# A helical minibinder against dCTP deaminase

The starting design was an 84-residue minibinder that laid two helices across the strands and loops of dCTP deaminase from a Caldilineaceae bacterium.

Target: MGILCDSQIIDLARHHGLVEPFDETLVNPASIDLRVGTYFRMEMENARRSTDELWTSPYELDTGGGYLLQCGESILLDTLEYVRVPTNVATQLLLKSSAGRNGGDVYNAGYADPGFHGTLTFRYRNEMRRPLLITPGMRLVQLVLWEMSKIPAKPYTMTGRYNGQRGPTPAL

Starting design: GDDDLTDEEREANLKQVRDHFIKMMARAQAGELDYIALALLRRNLVYTLGTWGHKSPELRALILDSLPKADRLVAEARRRRRRQ

The two are predicted to dock like this:
Amino acid sequence: MGILCDSQIIDLARHHGLVEPFDETLVNPASIDLRVGTYFRMEMENARRSTDELWTSPYELDTGGGYLLQCGESILLDTLEYVRVPTNVATQLLLKSSAGRNGGDVYNAGYADPGFHGTLTFRYRNEMRRPLLITPGMRLVQLVLWEMSKIPAKPYTMTGRYNGQRGPTPAL
Amino acid sequence: GDDDLTDEEREANLKQVRDHFIKMMARAQAGELDYIALALLRRNLVYTLGTWGHKSPELRALILDSLPKADRLVAEARRRRRRQ
């Protein structure tokens, strides 16, 4: 029992729809890379009240030729891949080491419960002193899968607020 | 940190930023960007000039040429948005 390896990830992708679209070249020995989707949201510059929206409406990365993320700026992203987590597996979204060495940091829920399905939303912040160009398809994050010791009595499909989500989704 | 880039890495990053602004200005002048996208483009021209303009005469020249055009496009788009 532990972290699922490459052959287990490939099997889940092919037979359970773990990720859609699936590209086998994204599989690592103990994780699968996920790619930046096509939309992002920016922080609202003038949010002053607790009831104010903190994130803009979504913009397309594709129509803007990407987005040039400035030092200290955060954007809300999601994955290109729609993820379907089996009921006997929990998952964790992690920043790839190359993205971390470039000064990016990911702040997100970080955890997708057994039975979750949707794209995964994460916040990305530029910690570098130079601008970073964010484009669709960038491999910023990876998914690690953990085998559960037992199937949970209350899987995400029964109580989850975010099931079926697509696009970067603010807190509800 | 950030100053550890080789000359080749620094030049590649500068080229990527220049190419991005060239592409976005062409799209802006073609009418393909709405008010918000134009405002973001203008904002990024200003911020990049302030943080990176001293590192490349070519990038600086590109931004200084682009800013008056972006300003005009933003103003025009804002007027259209208010009428609608």

On the first helix, Val17, His20 and Phe21 gathered around the target's Leu68, with Gln16 and His20 against its Leu133. The second helix ran from the target's Tyr59, past Gln70, to the loop holding Arg130 and Pro131. All structures here were predicted, and every verdict on binding was computed from them rather than measured. Each step mutated the incumbent, the best design so far, and was compared with it.

## The first helix and the N-terminal loop

The first step, Gln16→Ile, gave neither a better nor a poorer predicted binder. Isoleucine rested on the target's Leu133 as glutamine had, suggesting that this contact did not require an amide.

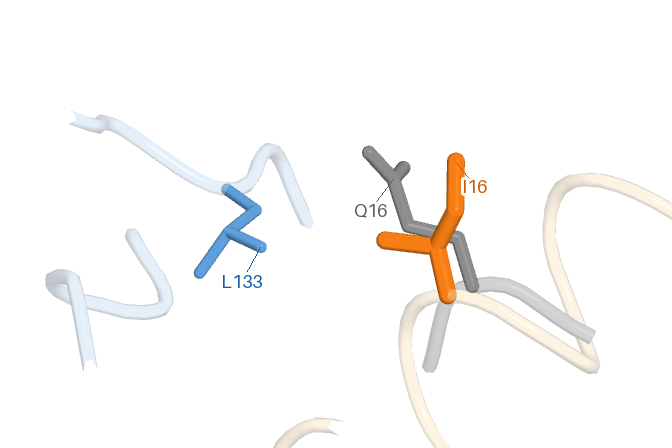
Gln16→Ile beside the target's Leu133, with the old side chain gray, the new one orange and target residues blue. Here and below, any dashes link polar atoms that lie close in one sampled model; some don't hold up in repeat predictions, and the text doesn't count them.

Combining Asp3→Glu, Lys23→Tyr and Met24→Ile also left predicted binding about level. Either acid at position 3 only grazed the target's Arg129. Tyr23 lay against the target's Gly64 and Gly65, where lysine had just brushed Gly65, but Ile24 lost methionine's contact with Gly64. Gain and loss may have cancelled.

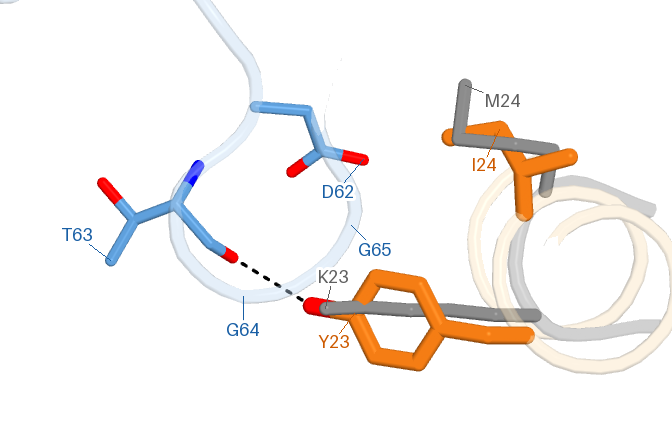
Lys23→Tyr and Met24→Ile near the target's Asp62, Thr63, Gly64 and Gly65.

Leu5→Ala, in the N-terminal loop, made an equivalent predicted binder. Leucine's faint contact with the target's Arg130 disappeared, apparently at little cost. The starting design remained the incumbent.

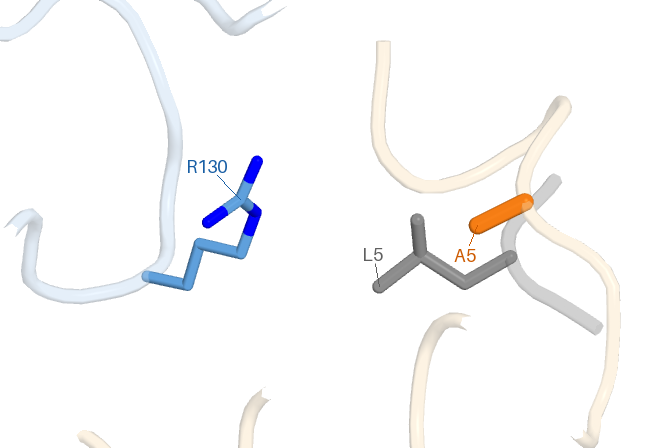
Leu5→Ala beside the target's Arg130.

## The surface around the target's Leu68 and Leu133

Together, His20→Trp, Arg43→Tyr and Trp52→Gln produced a better predicted binder, which became the incumbent. Trp20 kept histidine's contacts with the target's Leu68 and Leu133, spread over Gly65, Gly66 and Tyr67, and hydrogen-bonded to the backbone of both glycines. Glycine leaves its backbone accessible, which may suit a broad ring carrying an NH donor.

On the second helix, Tyr43 gave up arginine's salt bridges to the target's Glu45 and Glu73 and leaned on Gln70. Gln52 preserved tryptophan's contacts with the target's Arg129 backbone, Arg130 and Pro131. Although Trp20 added the most contact, no single mutation could be credited.

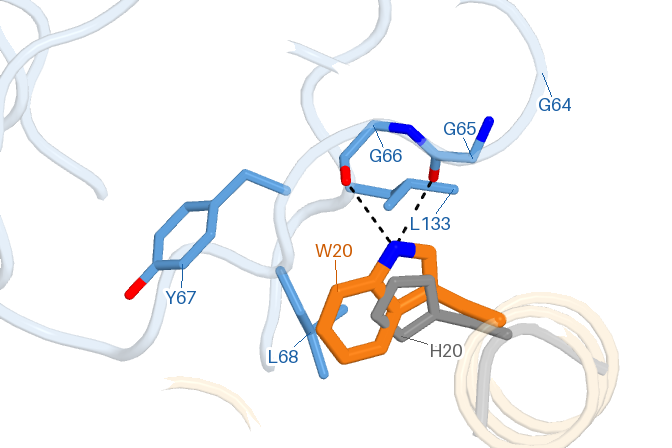
His20→Trp among the target's Gly64, Gly65, Gly66, Tyr67, Leu68 and Leu133.

With Gln16→Phe, the design became a far poorer predicted binder. Glutamine had sat on the target's Leu133, whereas the variant could not be docked with confidence. A rigid ring may have been too bulky there.

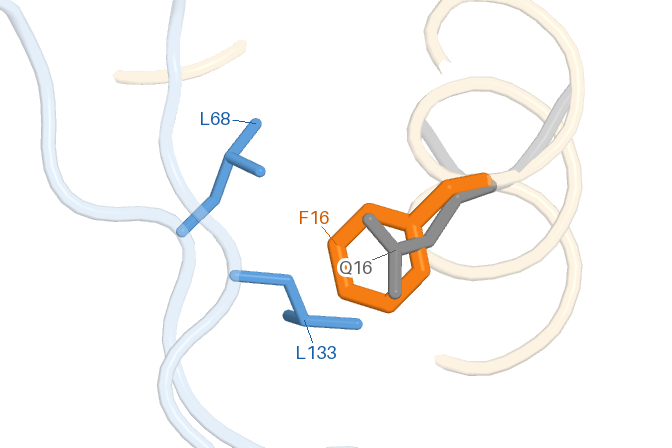
Gln16→Phe, overlaid on the earlier design's pose, near the target's Leu68 and Leu133.

Val17→Lys likewise yielded a much poorer predicted binder. Valine had pressed against the target's Leu68, and with lysine no reliable arrangement emerged. Burying a charge against leucine is a plausible cause.

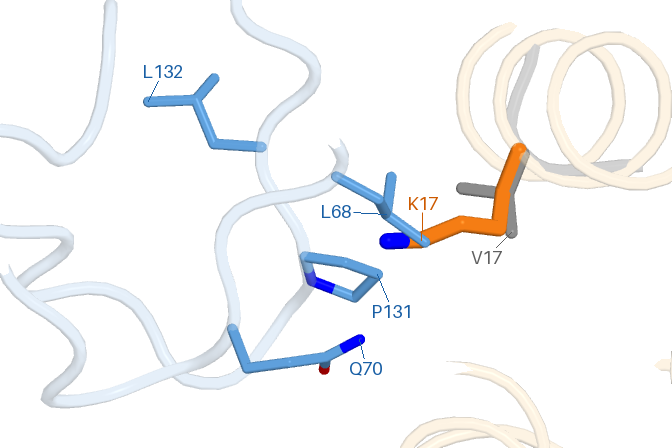
Val17→Lys, overlaid on the earlier design's pose, near the target's Leu68, Gln70, Pro131 and Leu132.

The next step joined Asn13→Asp, Thr48→Ser and Gln52→Asn, and the result was a far poorer predicted binder. Asn13 had skimmed the target's Arg130 and Pro131, Thr48 had hydrogen-bonded to Gln70, and Gln52 had held the Arg129 to Pro131 loop. The variant's placement was too uncertain to show whether the added charge or either smaller side chain was responsible.

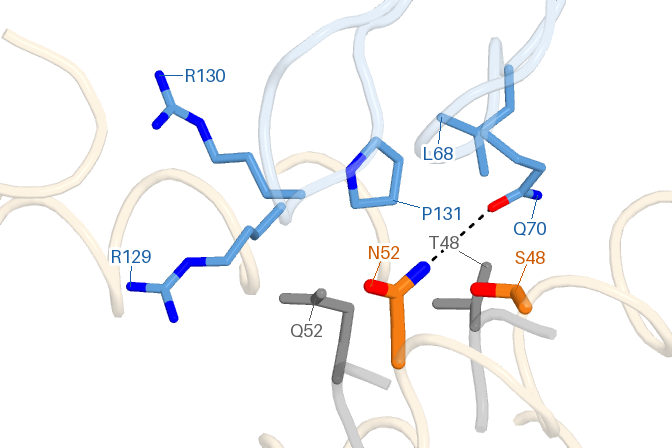
Gln52→Asn and Thr48→Ser near the target's Leu68, Gln70, Arg129, Arg130 and Pro131.

Gln16→Asn gave a poorer predicted binder. One methylene shorter, asparagine apparently could not reach the target's Leu133, and the binder's Trp20 also lost its hydrogen bond to the target's Gly66.

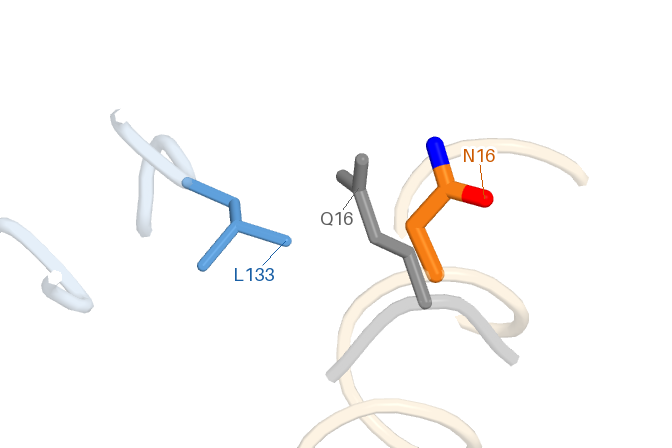
Gln16→Asn beside the target's Leu133.

A poorer predicted binder also came from Gln16→Arg. Arginine had ample length yet failed to keep the contact with the target's Leu133. Read alongside isoleucine, phenylalanine and asparagine, this suggested a preference for a medium-sized, uncharged side chain long enough to meet the leucine.

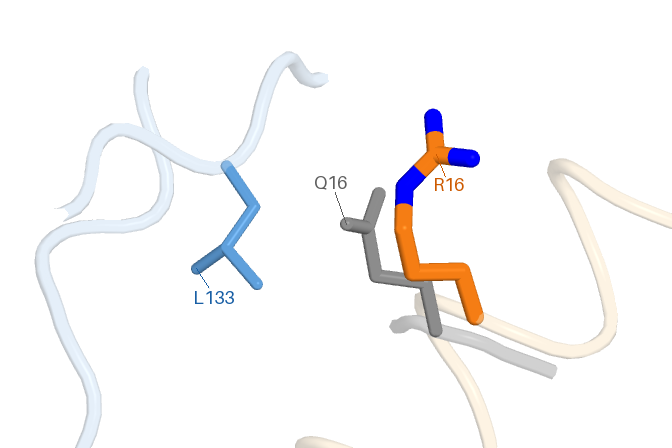
Gln16→Arg beside the target's Leu133.

## The two ends of the interface

Leu5→Phe made a better predicted binder and was carried forward. Leucine by now rested on the target's Arg130, and phenylalanine covered Met128 as well, plausibly because aromatic rings lie well against both methionine and arginine. Contacts at the far end shifted too: the binder's Arg27 traded a salt bridge with the target's Asp62 for packing against Thr63, so the gain may not have been purely local.

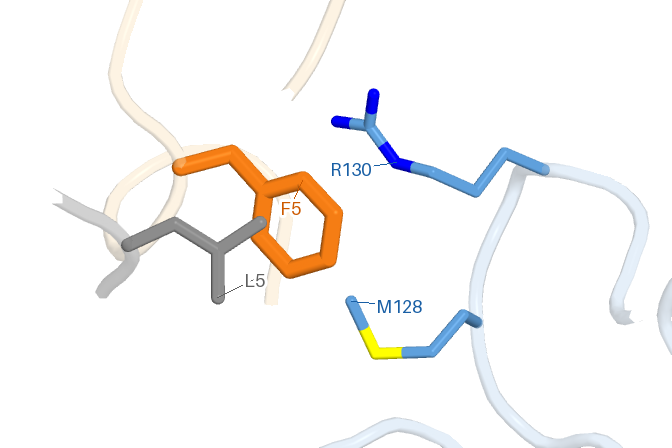
Leu5→Phe beside the target's Met128 and Arg130.

Ala37→Met, on the second helix, gave a better predicted binder and the next incumbent. Alanine had touched only the target's Tyr59, while methionine reached Phe40 too. Its flexible, nonpolar chain probably suited this aromatic pair, enough to offset the loss of a salt bridge between the binder's Asp2 and the target's Arg130.

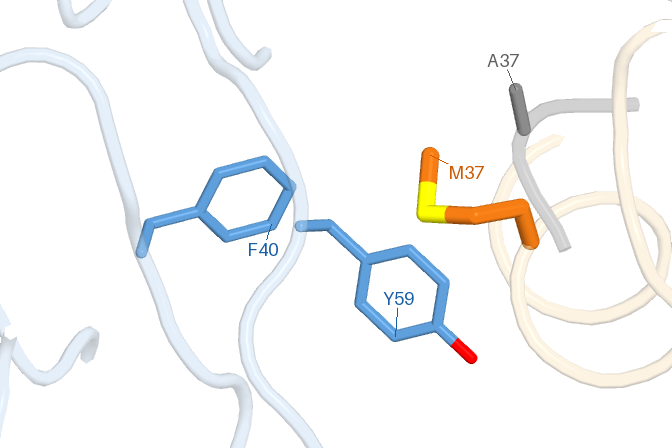
Ala37→Met beside the target's Phe40 and Tyr59.

## The second helix near the target's Gln70

After Tyr43→His, predicted binding was essentially unchanged, and tyrosine stayed. It had been making only glancing contact with the target's Gln70 and Glu73. Histidine hydrogen-bonded to Glu73, but a bond at the rim competes with water and may be worth little.

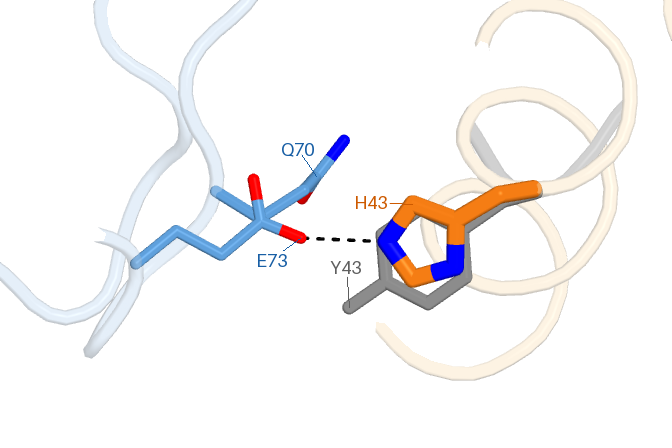
Tyr43→His near the target's Gln70 and Glu73.

Thr48→Leu resulted in a far poorer predicted binder. Leucine met the target's Leu68 but could not replace threonine's hydrogen bond to Gln70. The binder's Phe21 also lost Leu68, and its Trp20 stopped packing against Gly66, so the larger side chain may have unsettled the first helix as well.

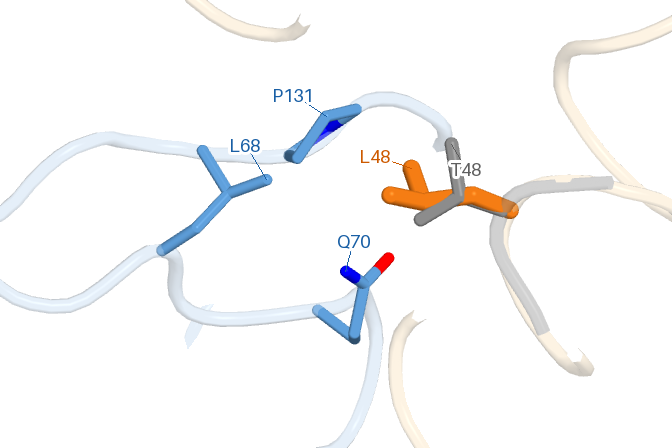
Thr48→Leu among the target's Leu68, Gln70 and Pro131.

## The target's glycine stretch and Arg130 loop

Phe5→His, Trp20→Tyr and Phe21→Asn together made a much poorer predicted binder. His5 kept the contacts with the target's Met128 and Arg130 and added a hydrogen bond to the arginine. Tyr20 retained the target's two leucines and touched Gly65 but lost Gly66 and Tyr67, while Asn21 scarcely reached Leu68. Thinner coverage of that central patch was a likely cause, though the mutations were not tested separately.

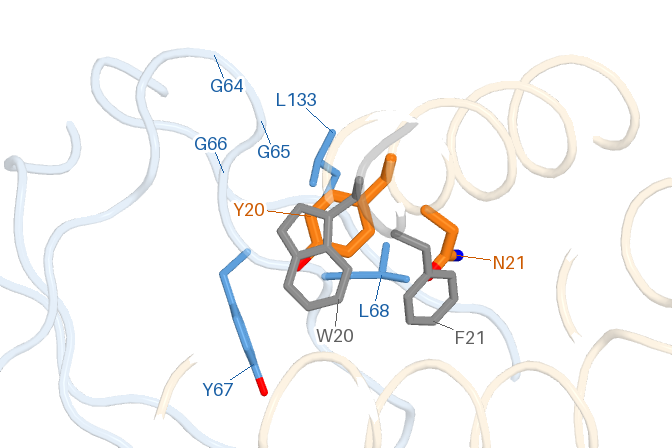
Trp20→Tyr and Phe21→Asn beside the target's Gly64 to Leu68 stretch and Leu133.

Gln52→Glu produced a comparable predicted binder and was not adopted. Both side chains lay on the target's Pro131, and glutamate formed no salt bridge with the nearby arginines, so the charge seemed to add little.

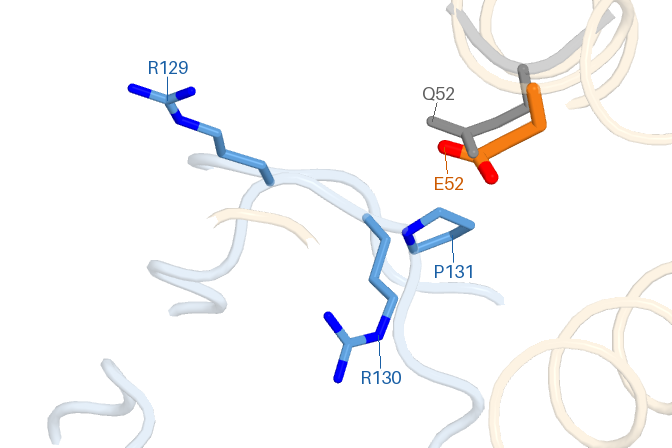
Gln52→Glu near the target's Arg129, Arg130 and Pro131.

The combination of Trp20→His, Ile36→Leu and Met37→Ala was a far poorer predicted binder. His20 kept the target's Leu68 and Leu133 and bonded to the Gly65 backbone, but gave up Gly66 and Tyr67. Leu36 met the target's Tyr59 as isoleucine had, whereas Ala37 lost both Phe40 and Tyr59. The drop fitted the earlier gain from methionine and hinted at tryptophan's value without isolating it.

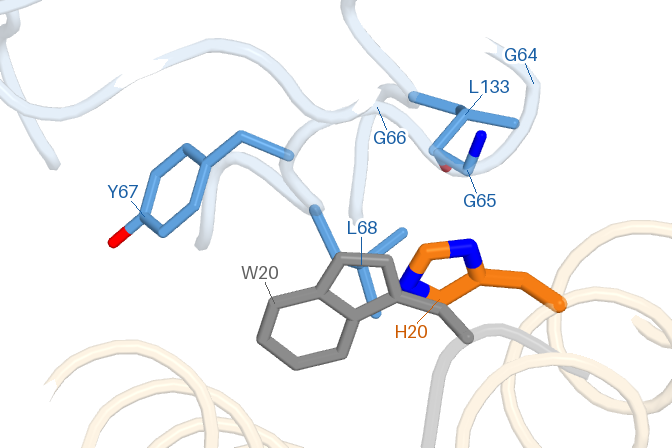
Trp20→His beside the target's Gly64 to Leu68 stretch and Leu133.

Phe5→Leu left the design about as good a predicted binder as the incumbent, which kept phenylalanine. Leucine held the target's Arg130 and let go of Met128. Since the forward mutation had helped before Met37 arrived, the ring's advantage may have been modest or dependent on the rest of the design.

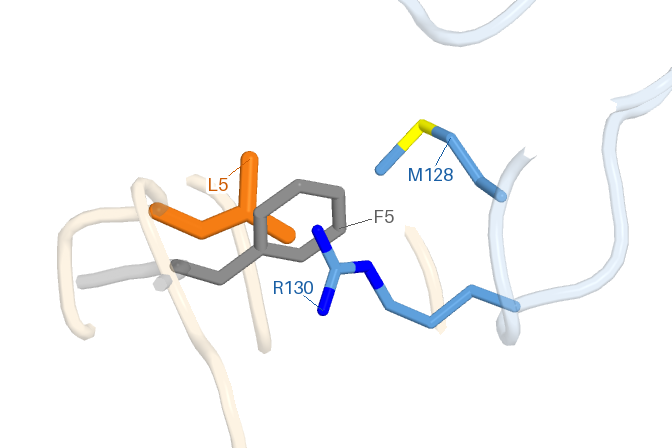
Phe5→Leu beside the target's Met128 and Arg130.

## The whole interface

The best design carried Leu5→Phe, His20→Trp, Ala37→Met, Arg43→Tyr and Trp52→Gln. It was a far better predicted binder than the start, with a confidently modelled interface.

Final design: GDDDFTDEEREANLKQVRDWFIKMMARAQAGELDYIMLALLRYNLVYTLGTQGHKSPELRALILDSLPKADRLVAEARRRRRRQ

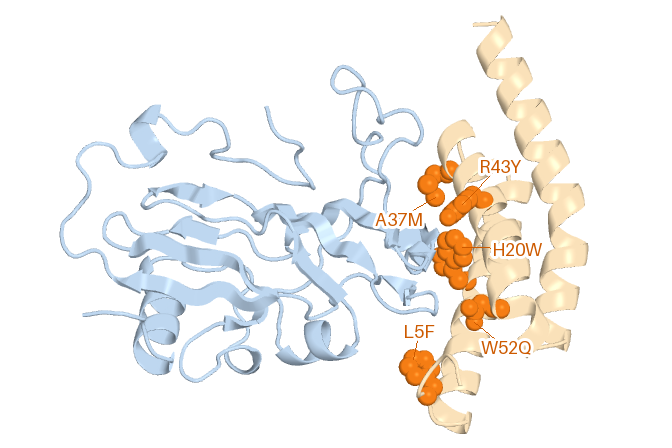
The final complex, with the target pale blue, the binder pale orange and side chains that differ from the start as orange spheres.

The predictions favored a binder that covered the target's Leu68 and Leu133 with a small nonpolar residue at position 17, a medium-sized uncharged one at 16 and, on evidence from combined mutations, phenylalanine at 21 and tryptophan at 20, the latter also bonding to the target's Gly66 backbone. On the second helix, they favored methionine at 37 against the target's Phe40 and Tyr59, and threonine at 48 bonded to Gln70, alongside the binder's Asn44, which was never varied.

Binder positions 5, 43 and 52 were more forgiving, accepting phenylalanine or leucine, tyrosine or histidine, and glutamine or glutamate, respectively. The predictions argued against positive charge at 16 or 17, a bulky ring or short amide at 16, and a larger nonpolar residue in place of Thr48.